Minibinder mutations against a DUF1508 domain-containing protein

The surface that the binder covers on this DUF1508 domain-containing protein from Actinomadura consists of one helical face and the strand and loop residues beside it. It is largely nonpolar, with charged and polar side chains around the edges, and the 77-residue minibinder lays three strands against it. Every structure here, like every gain, loss or tie in binding, is a computational estimate and not a measurement.

Target sequence: MRFQRYRTSDGQISWRFLTANHRLVALSPQGFPDEEHAAAAIRVVQLNAASASMDFSSDRGGMWTWAMRLEQVVVAISAHPYGRRREADSAAGRFRLQAAEARLDPWVAGRGEQRPRRRPVVLDC

Starting binder sequence: SEEEREEEIKEVVEELRERLRKYYPNAKVFSIKLGDNIFIIIELELKNGEPIVIQYDGDKALENVDEVIDEVLKRAQ

Predicted starting complex, target first:
């Protein structure tokens, strides 16, 4: 489990939380002006994960998302929706436990938004 | 205004950094805005090499920067 910082298309720096299998679990709710501000935002999540609230929301399609909230401030959000509330609840619980101890990967300039998990199957070589 | 608040926080961050570096030369101090809240994150390297990370509410730091310094130095002992 690890946090990574990356550059979004608007030029800001965001963070993502990844499993050992490189699956997205959580995202920052906003972008930041540089990699050090994004690191500070990660520290807020790590320091407060045990006490933060979890909010669960559903959309019109019945898909569920979670958000970690520190008092009135959303500090982390689920990276993808879940088909059942129980699944979102379990995922939020795992994130809470794992975030506090997760490492922060070194900043790599040029790292962007997560691409498809594997290389595109259609590459012209 | 929100711009004035953010500027005042930057001044507090600079003051914290300057004052804490008298005791901890590698002290790092950042503000981070998350939603409408501003937090101040302080990272120190203790004399034994152990890192500590401390968080303060930005608006409370605006009220009393001396109290923030006193508490940080107390925790770092």
């Amino acid at each position: 489990m690890r946090f990574q910082r990356y550059r979004t298309s608007d030029g800001q720096i965001s963070w993502r939380f990844l499993t050992a299998n490189h699956r997205l679990v959580a995202l920052s709710p906003q972008g930041f002006p540089d990699e050090e501000h994004a690191a500070a935002a990660i520290r807020v999540v790590q320091l407060n994960a045990a006490s933060a609230s979890m909010d669960f929301s559903s959309d019109r399609g019945g898909m569920w998302t979670w958000a970690m909230r520190l008092e009135q401030v959303v500090v982390a959000i689920s990276a993808h929706p879940y088909g059942r509330r129980r699944e979102a609840d379990s995922a939020a619980g795992r994130f809470r436990l794992q975030a506090a101890e997760a490492r922060l990967d070194p900043w790599v300039a040029g790292r962007g938004e997560q691409r498809p998990r594997r290389r595109p199957v259609v590459l012209d070589c | 205004s929100e711009e004035e608040r953010e500027e005042e926080i930057k001044e507090v961050v600079e003051e914290l950094r300057e004052r804490l570096r008298k005791y901890y030369p590698n002290a790092k101090v950042f503000s981070i805005k998350l939603g409408d809240n501003i937090f101040i994150i302080i990272e120190l390297e203790l004399k034994n090499g152990e890192p500590i990370v401390i968080q303060y509410d930005g608006d409370k730091a605006l009220e009393n920067v001396d109290e923030v310094i006193d508490e940080v130095l107390k925790r770092a002992q």

The first mutant carries p.Asn37Leu, on the binder's second strand, where the asparagine makes no steady contact with the target. Following this mutation, the target is predicted to be bound better than by the starting design. The leucine packs against target Leu70 and Val73, and probably helps by covering nonpolar surface that the polar amide left unused. The mutation is carried forward, making this the best design so far.

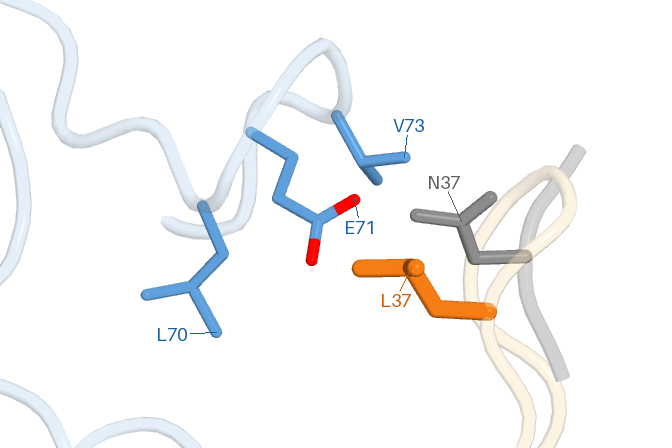
The p.Asn37Leu site with target Leu70, Glu71 and Val73, showing the old side chain in gray, the new one in orange and target residues in blue. Throughout, dashed lines are the polar contacts of just the one model drawn; the text follows the consensus of the predictions, so the two can differ.

The next mutant combines p.Ile32Arg and p.Phe39Tyr. On the first strand, Ile32 rests against target Phe32, His37, Ala40 and Ala41, while on the second, Phe39 lies on target Val44 and Leu70. Predicted binding falls far behind that of the best design so far, and no reliable bound arrangement emerges. Burying a long, charged arginine in a mostly nonpolar patch is a plausible cause, though this pair cannot separate the two mutations.

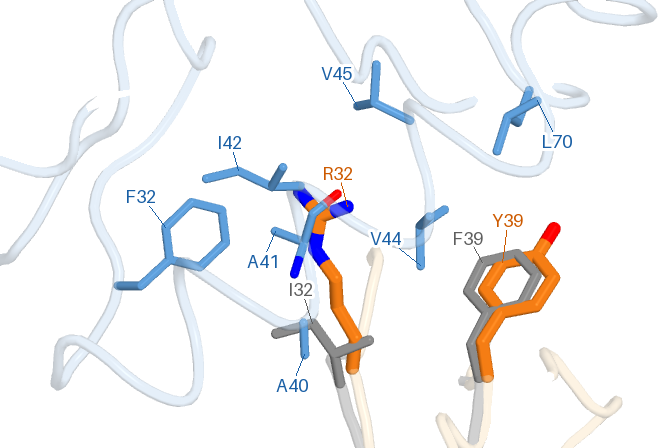
The p.Ile32Arg and p.Phe39Tyr mutant laid onto the earlier design's pose, with target Phe32, Ala40, Ala41, Val44 and Leu70.

On the third strand, p.Gln55Asn shortens a side chain that hydrogen bonds to target Asn48. The computed effect is a large reduction in binding, and the binder's placement becomes uncertain. Asparagine keeps the amide but has one less methylene, so it may not reach its partner.

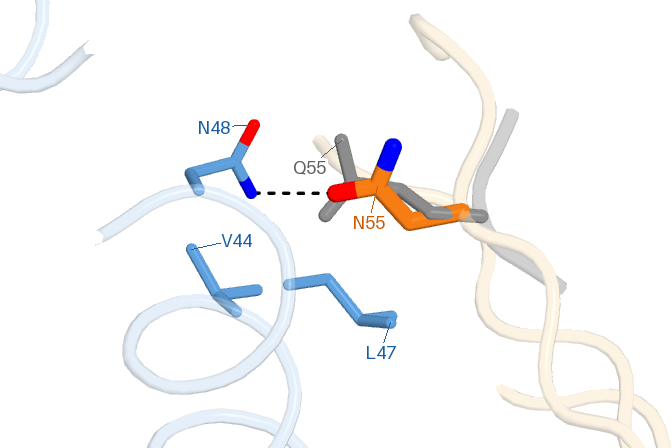
The p.Gln55Asn site with target Val44, Leu47 and Asn48.

Together, p.Ile32Val and p.Ile41Val trim the isoleucine beside target Phe32, His37, Ala40 and Ala41 and a second-strand isoleucine touching target Ala40 and Arg43. This mutant shows essentially unchanged predicted binding. Val32 keeps only the target alanines, and Val41 only Ala40. Meanwhile binder Phe30 gains target His37, binder Leu34 gains target Val75, and the backbone of binder Lys33 hydrogen bonds to target Gln30. Gains and losses seem to cancel, and neither valine is kept.

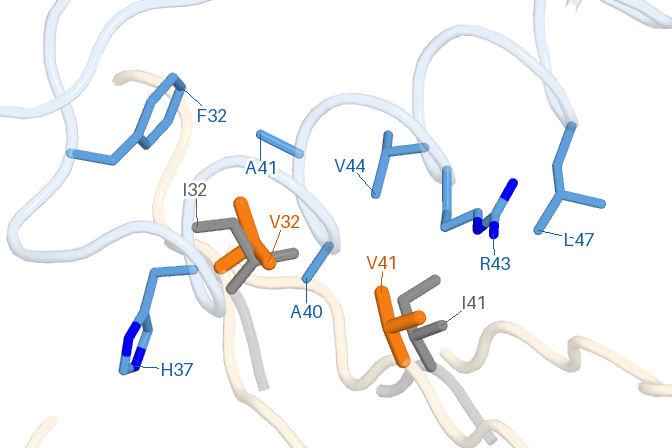
The p.Ile32Val and p.Ile41Val sites with target Phe32, His37, Ala40, Ala41 and Arg43.

With p.Lys33Ala, the first strand loses a lysine that only grazes target Gln30. Modelled binding stays about the same. Alanine makes the same faint contact, suggesting that the lysine's length and charge add little. The mutation is not adopted.

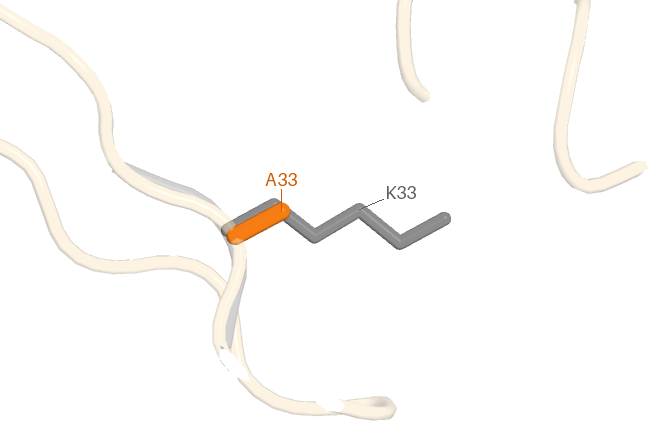
Close-up of p.Lys33Ala, with no target residue near enough to draw.

Two first-strand mutations, p.Ser31His and p.Leu34Val, replace a serine that brushes target His37 and a leucine seated on target Phe32 and Val44. The prediction is a much worse binder, with no dependable pose. The shorter valine may fail to fill the leucine's space, but the histidine could also contribute.

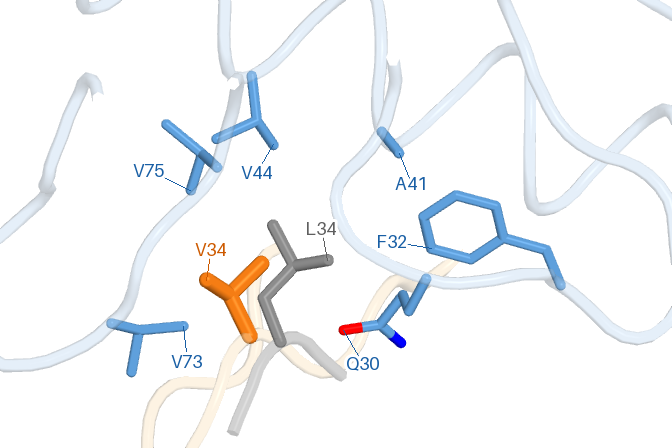
The p.Leu34Val site with target Phe32, Val44 and neighbouring residues.

The mutation p.Glu43Ala removes a second-strand glutamate that forms a salt bridge with target Arg43. After this change, the target is expected to be bound far less well than by the best design so far. The complex cannot be modelled with confidence, which suggests that the charge pair helps hold the binder in place.

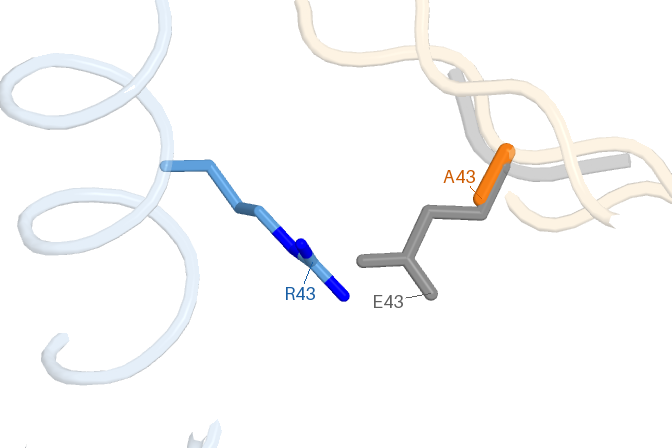
The p.Glu43Ala site with target Arg43.

Another mutant pairs p.Gly35Trp, at a loop glycine just touching target Val73, with p.Leu37Met, at the leucine on target Leu70 and Val73. Its predicted binding trails that of the best design so far by a wide margin, and its position on the target is unresolved. Tryptophan could crowd the loop, or flexible methionine could pack less firmly than leucine; neither is tested alone.

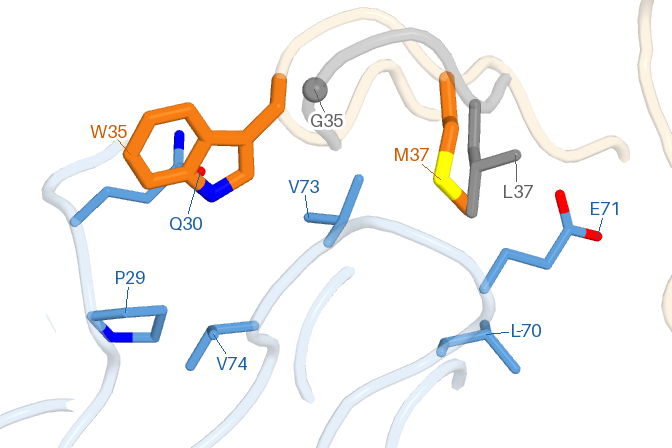
The p.Gly35Trp and p.Leu37Met sites with target Gln30, Leu70, Glu71 and Val73.

In the mutant with p.Gly35Ser and p.Ile41Val, the same glycine near target Val73 changes along with the isoleucine on target Ala40 and Arg43. The modelled effect is a large loss of binding. Ser35 packs on target Val73, and Val41 retains only target Ala40. Binder Phe30 picks up target Ala40, and binder Lys33 and Leu34 engage target Gln30, but binder Leu34 and Phe39 both leave target Val44, and binder Leu37 leaves target Leu70. Since Val41 was tolerated alongside Val32, a side chain at position 35 may be what shifts the binder off this nonpolar surface, although serine is not isolated.

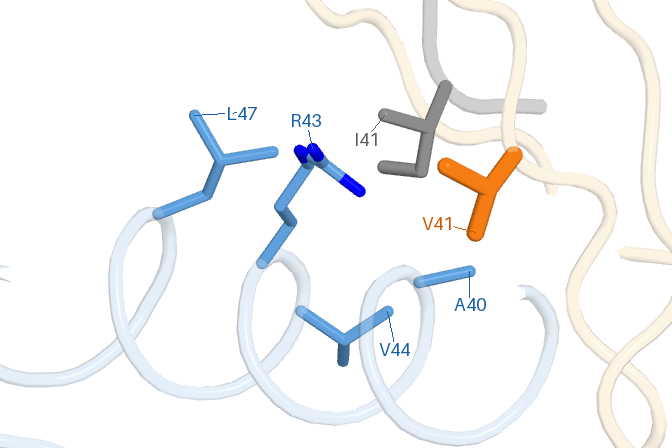
The p.Ile41Val site with target Ala40, Arg43, Val44 and Leu47.

The mutation p.Ser31Phe puts a large ring in place of the serine that skims target His37. The mutant shows much the same computed binding and is not retained. Phenylalanine hardly meets the target either, so this position probably points away from it. That tolerance makes Val34 the likelier cause of the earlier loss with His31.

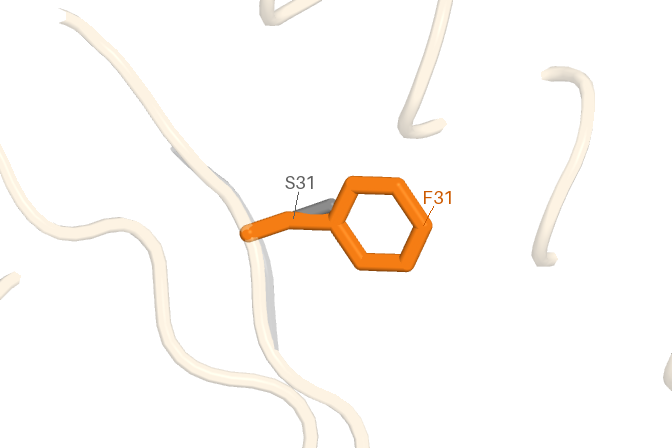
Close-up of p.Ser31Phe, with no target residue within drawing range.

With p.Phe39Ile, a branched aliphatic side chain replaces the ring lying on target Val44 and Leu70. Binding is predicted to deteriorate. Isoleucine keeps Val44 but loses Leu70, and may cover this patch less well than a broad, flat ring.

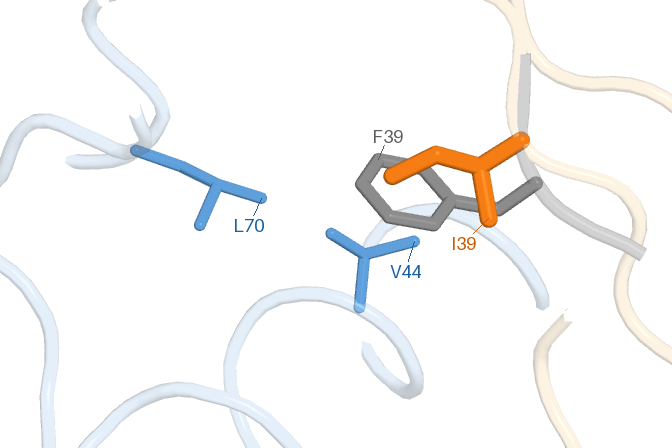
The p.Phe39Ile site with target Val44 and Leu70.

Next, p.Gln55Ile replaces the hydrogen-bonding partner of target Asn48 with a nonpolar residue. This is modelled as a far weaker binder, without a trustworthy pose. Isoleucine's side chain cannot hydrogen bond, so it probably leaves the target's amide unpartnered.

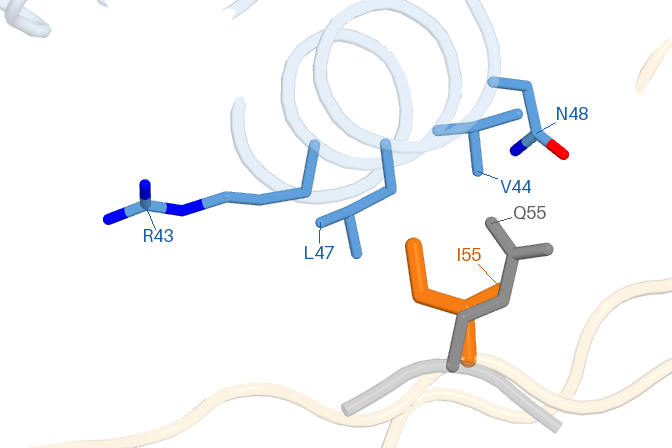
The p.Gln55Ile site with target Arg43, Val44, Leu47 and Asn48.

The pair p.Ile41Leu and p.Gln55Met alters both the isoleucine against target Ala40 and Arg43 and the glutamine bonded to target Asn48. Following these mutations, the target is predicted to be bound much more poorly, and no convincing complex forms. Methionine has roughly glutamine's reach but no amide, which fits the other losses at position 55, though the leucine may share responsibility.

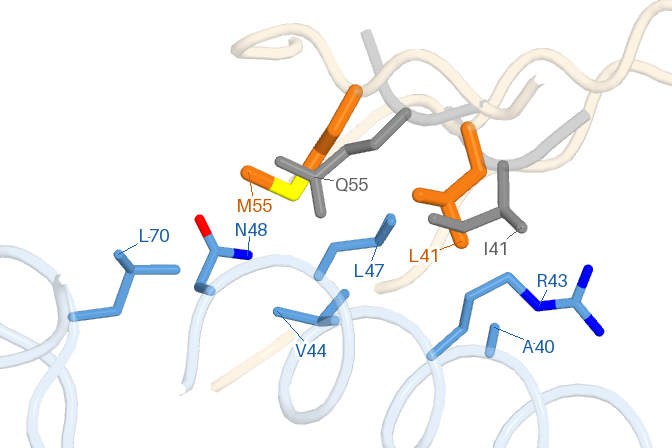
The p.Ile41Leu and p.Gln55Met sites with target Ala40, Arg43, Val44 and Asn48.

On its own, p.Phe39Tyr adds a hydroxyl to the ring on target Val44 and Leu70. Predicted binding resembles that of the best design so far, which stays as it is. Tyrosine keeps Val44 and, like isoleucine, loses Leu70, so that lost contact alone cannot explain isoleucine's result; the aromatic shape probably matters more. The tie also points to Arg32 as the main problem in the earlier double mutant.

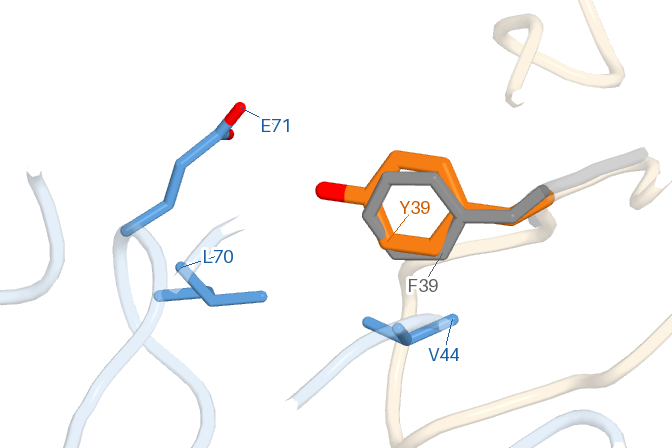
The p.Phe39Tyr site with target Val44, Leu70 and Glu71.

The mutation p.Gln55Leu again exchanges the glutamine that bonds to target Asn48. The calculated effect is a steep drop in binding, with no settled placement. Leucine branches differently from isoleucine yet fares similarly, implying that this site needs an amide at glutamine's length.

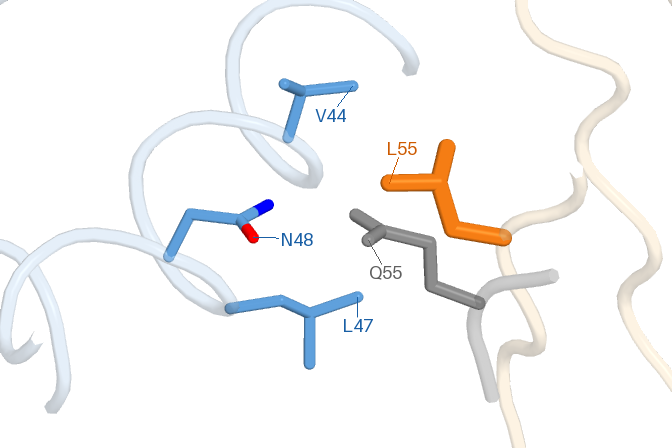
The p.Gln55Leu site with target Val44, Leu47 and Asn48.

Alone, p.Ile41Leu moves the branch point of the side chain that meets target Ala40 and Arg43. The mutant shows poorer predicted binding. Leucine keeps both contacts and adds target Val44, so the contacts do not explain the decline. One possibility is that beta-branched residues, isoleucine or valine, suit this strand better. The loss is milder than with Met55 also present, suggesting that the methionine did harm of its own.

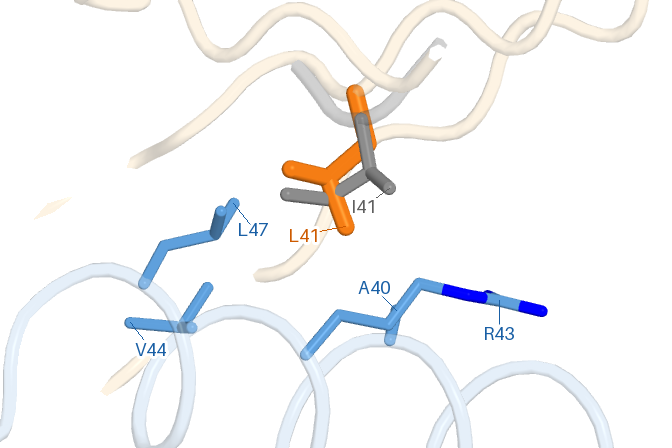
The p.Ile41Leu site with target Ala40, Arg43, Val44 and Leu47.

With p.Leu37Asp, a carboxylate replaces the leucine on target Leu70 and Val73. Binding is expected to deteriorate sharply, and the binder can no longer be placed reliably. A negative charge is probably costly against these nonpolar residues, especially near target Glu71.

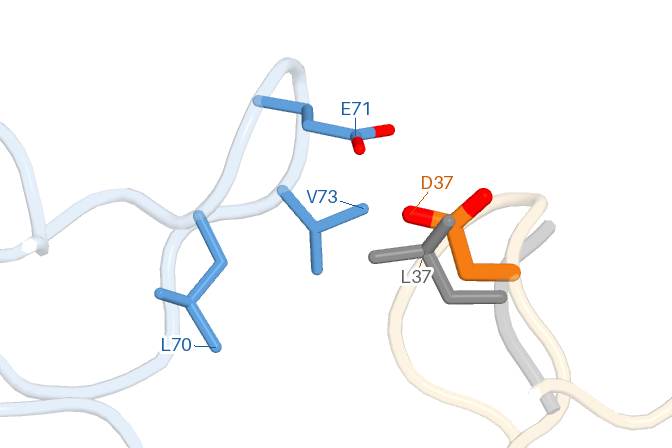
The p.Leu37Asp site with target Leu70, Glu71 and Val73.

At the same position, p.Leu37Tyr swaps the leucine touching target Leu70 and Val73 for an aromatic ring. The prediction is a worse binder. Tyrosine keeps Val73 but meets target Glu71 in place of Leu70. Its bulk and polar tip may suit the patch less well than a compact aliphatic group.

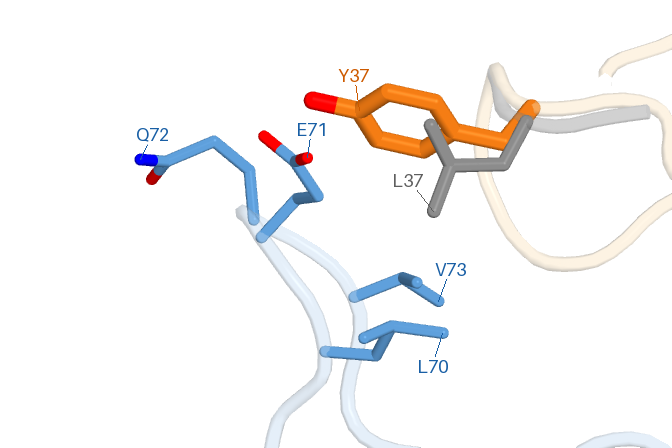
The p.Leu37Tyr site with target Leu70, Glu71, Gln72 and Val73.

The mutations p.Phe30Val and p.Ile32Val shrink two first-strand residues, the phenylalanine on target Glu36 and the isoleucine on target Phe32, His37, Ala40 and Ala41. Following them, the target is predicted to be bound far better than by the best design so far. Val30 packs on target Glu36, His37 and Ala40, Val32 keeps target Phe32 and both alanines, and the backbone of binder Lys33 hydrogen bonds to target Gln30. Smaller side chains may let the strand settle closer to the helix. Val32 gave no net gain alongside Val41, and Val30 is never tested alone, so the credit belongs to the pair. Both are carried forward.

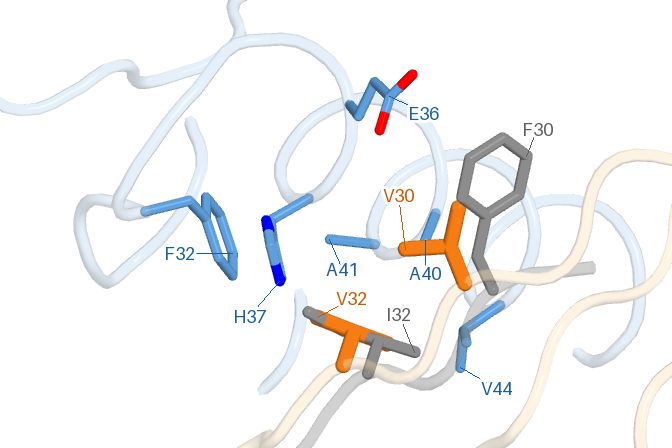
The p.Phe30Val and p.Ile32Val sites with target Phe32, Glu36, His37, Ala40 and Ala41.

The best design overall thus carries p.Phe30Val, p.Ile32Val and p.Asn37Leu. It has a confidently modelled interface and is predicted to bind far better than the starting design. In this complex, binder Leu37 lies on target Glu71 and Val73, so direct contact with target Leu70 is apparently not required of it.

Final binder sequence: SEEEREEEIKEVVEELRERLRKYYPNAKVVSVKLGDLIFIIIELELKNGEPIVIQYDGDKALENVDEVIDEVLKRAQ

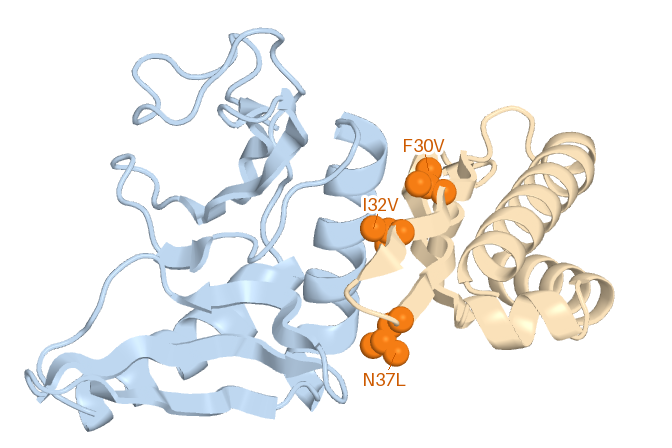
The whole final complex, with the target in pale blue, the binder in pale orange and side chains that differ from the start as orange spheres.

For this target, the predictions favor closely fitting nonpolar side chains flanked by two polar anchors. The anchors are binder Glu43, paired with target Arg43, and binder Gln55, bonded to target Asn48. Among the nonpolar contacts, they favor valines together at binder positions 30 and 32 against the helix around target Ala40, leucine at 37 on target Val73, an aromatic ring at 39 over target Val44, and isoleucine at 41. Binder Leu34 and Gly35 are best left in place, though that evidence comes only from double mutants, while the side chains at 31 and 33 appear to matter little. The predictions argue against removing the salt bridge, shortening Gln55 or making it nonpolar, placing leucine at 41, isoleucine at 39 or tyrosine at 37, and burying charge at 37 or, most likely, 32.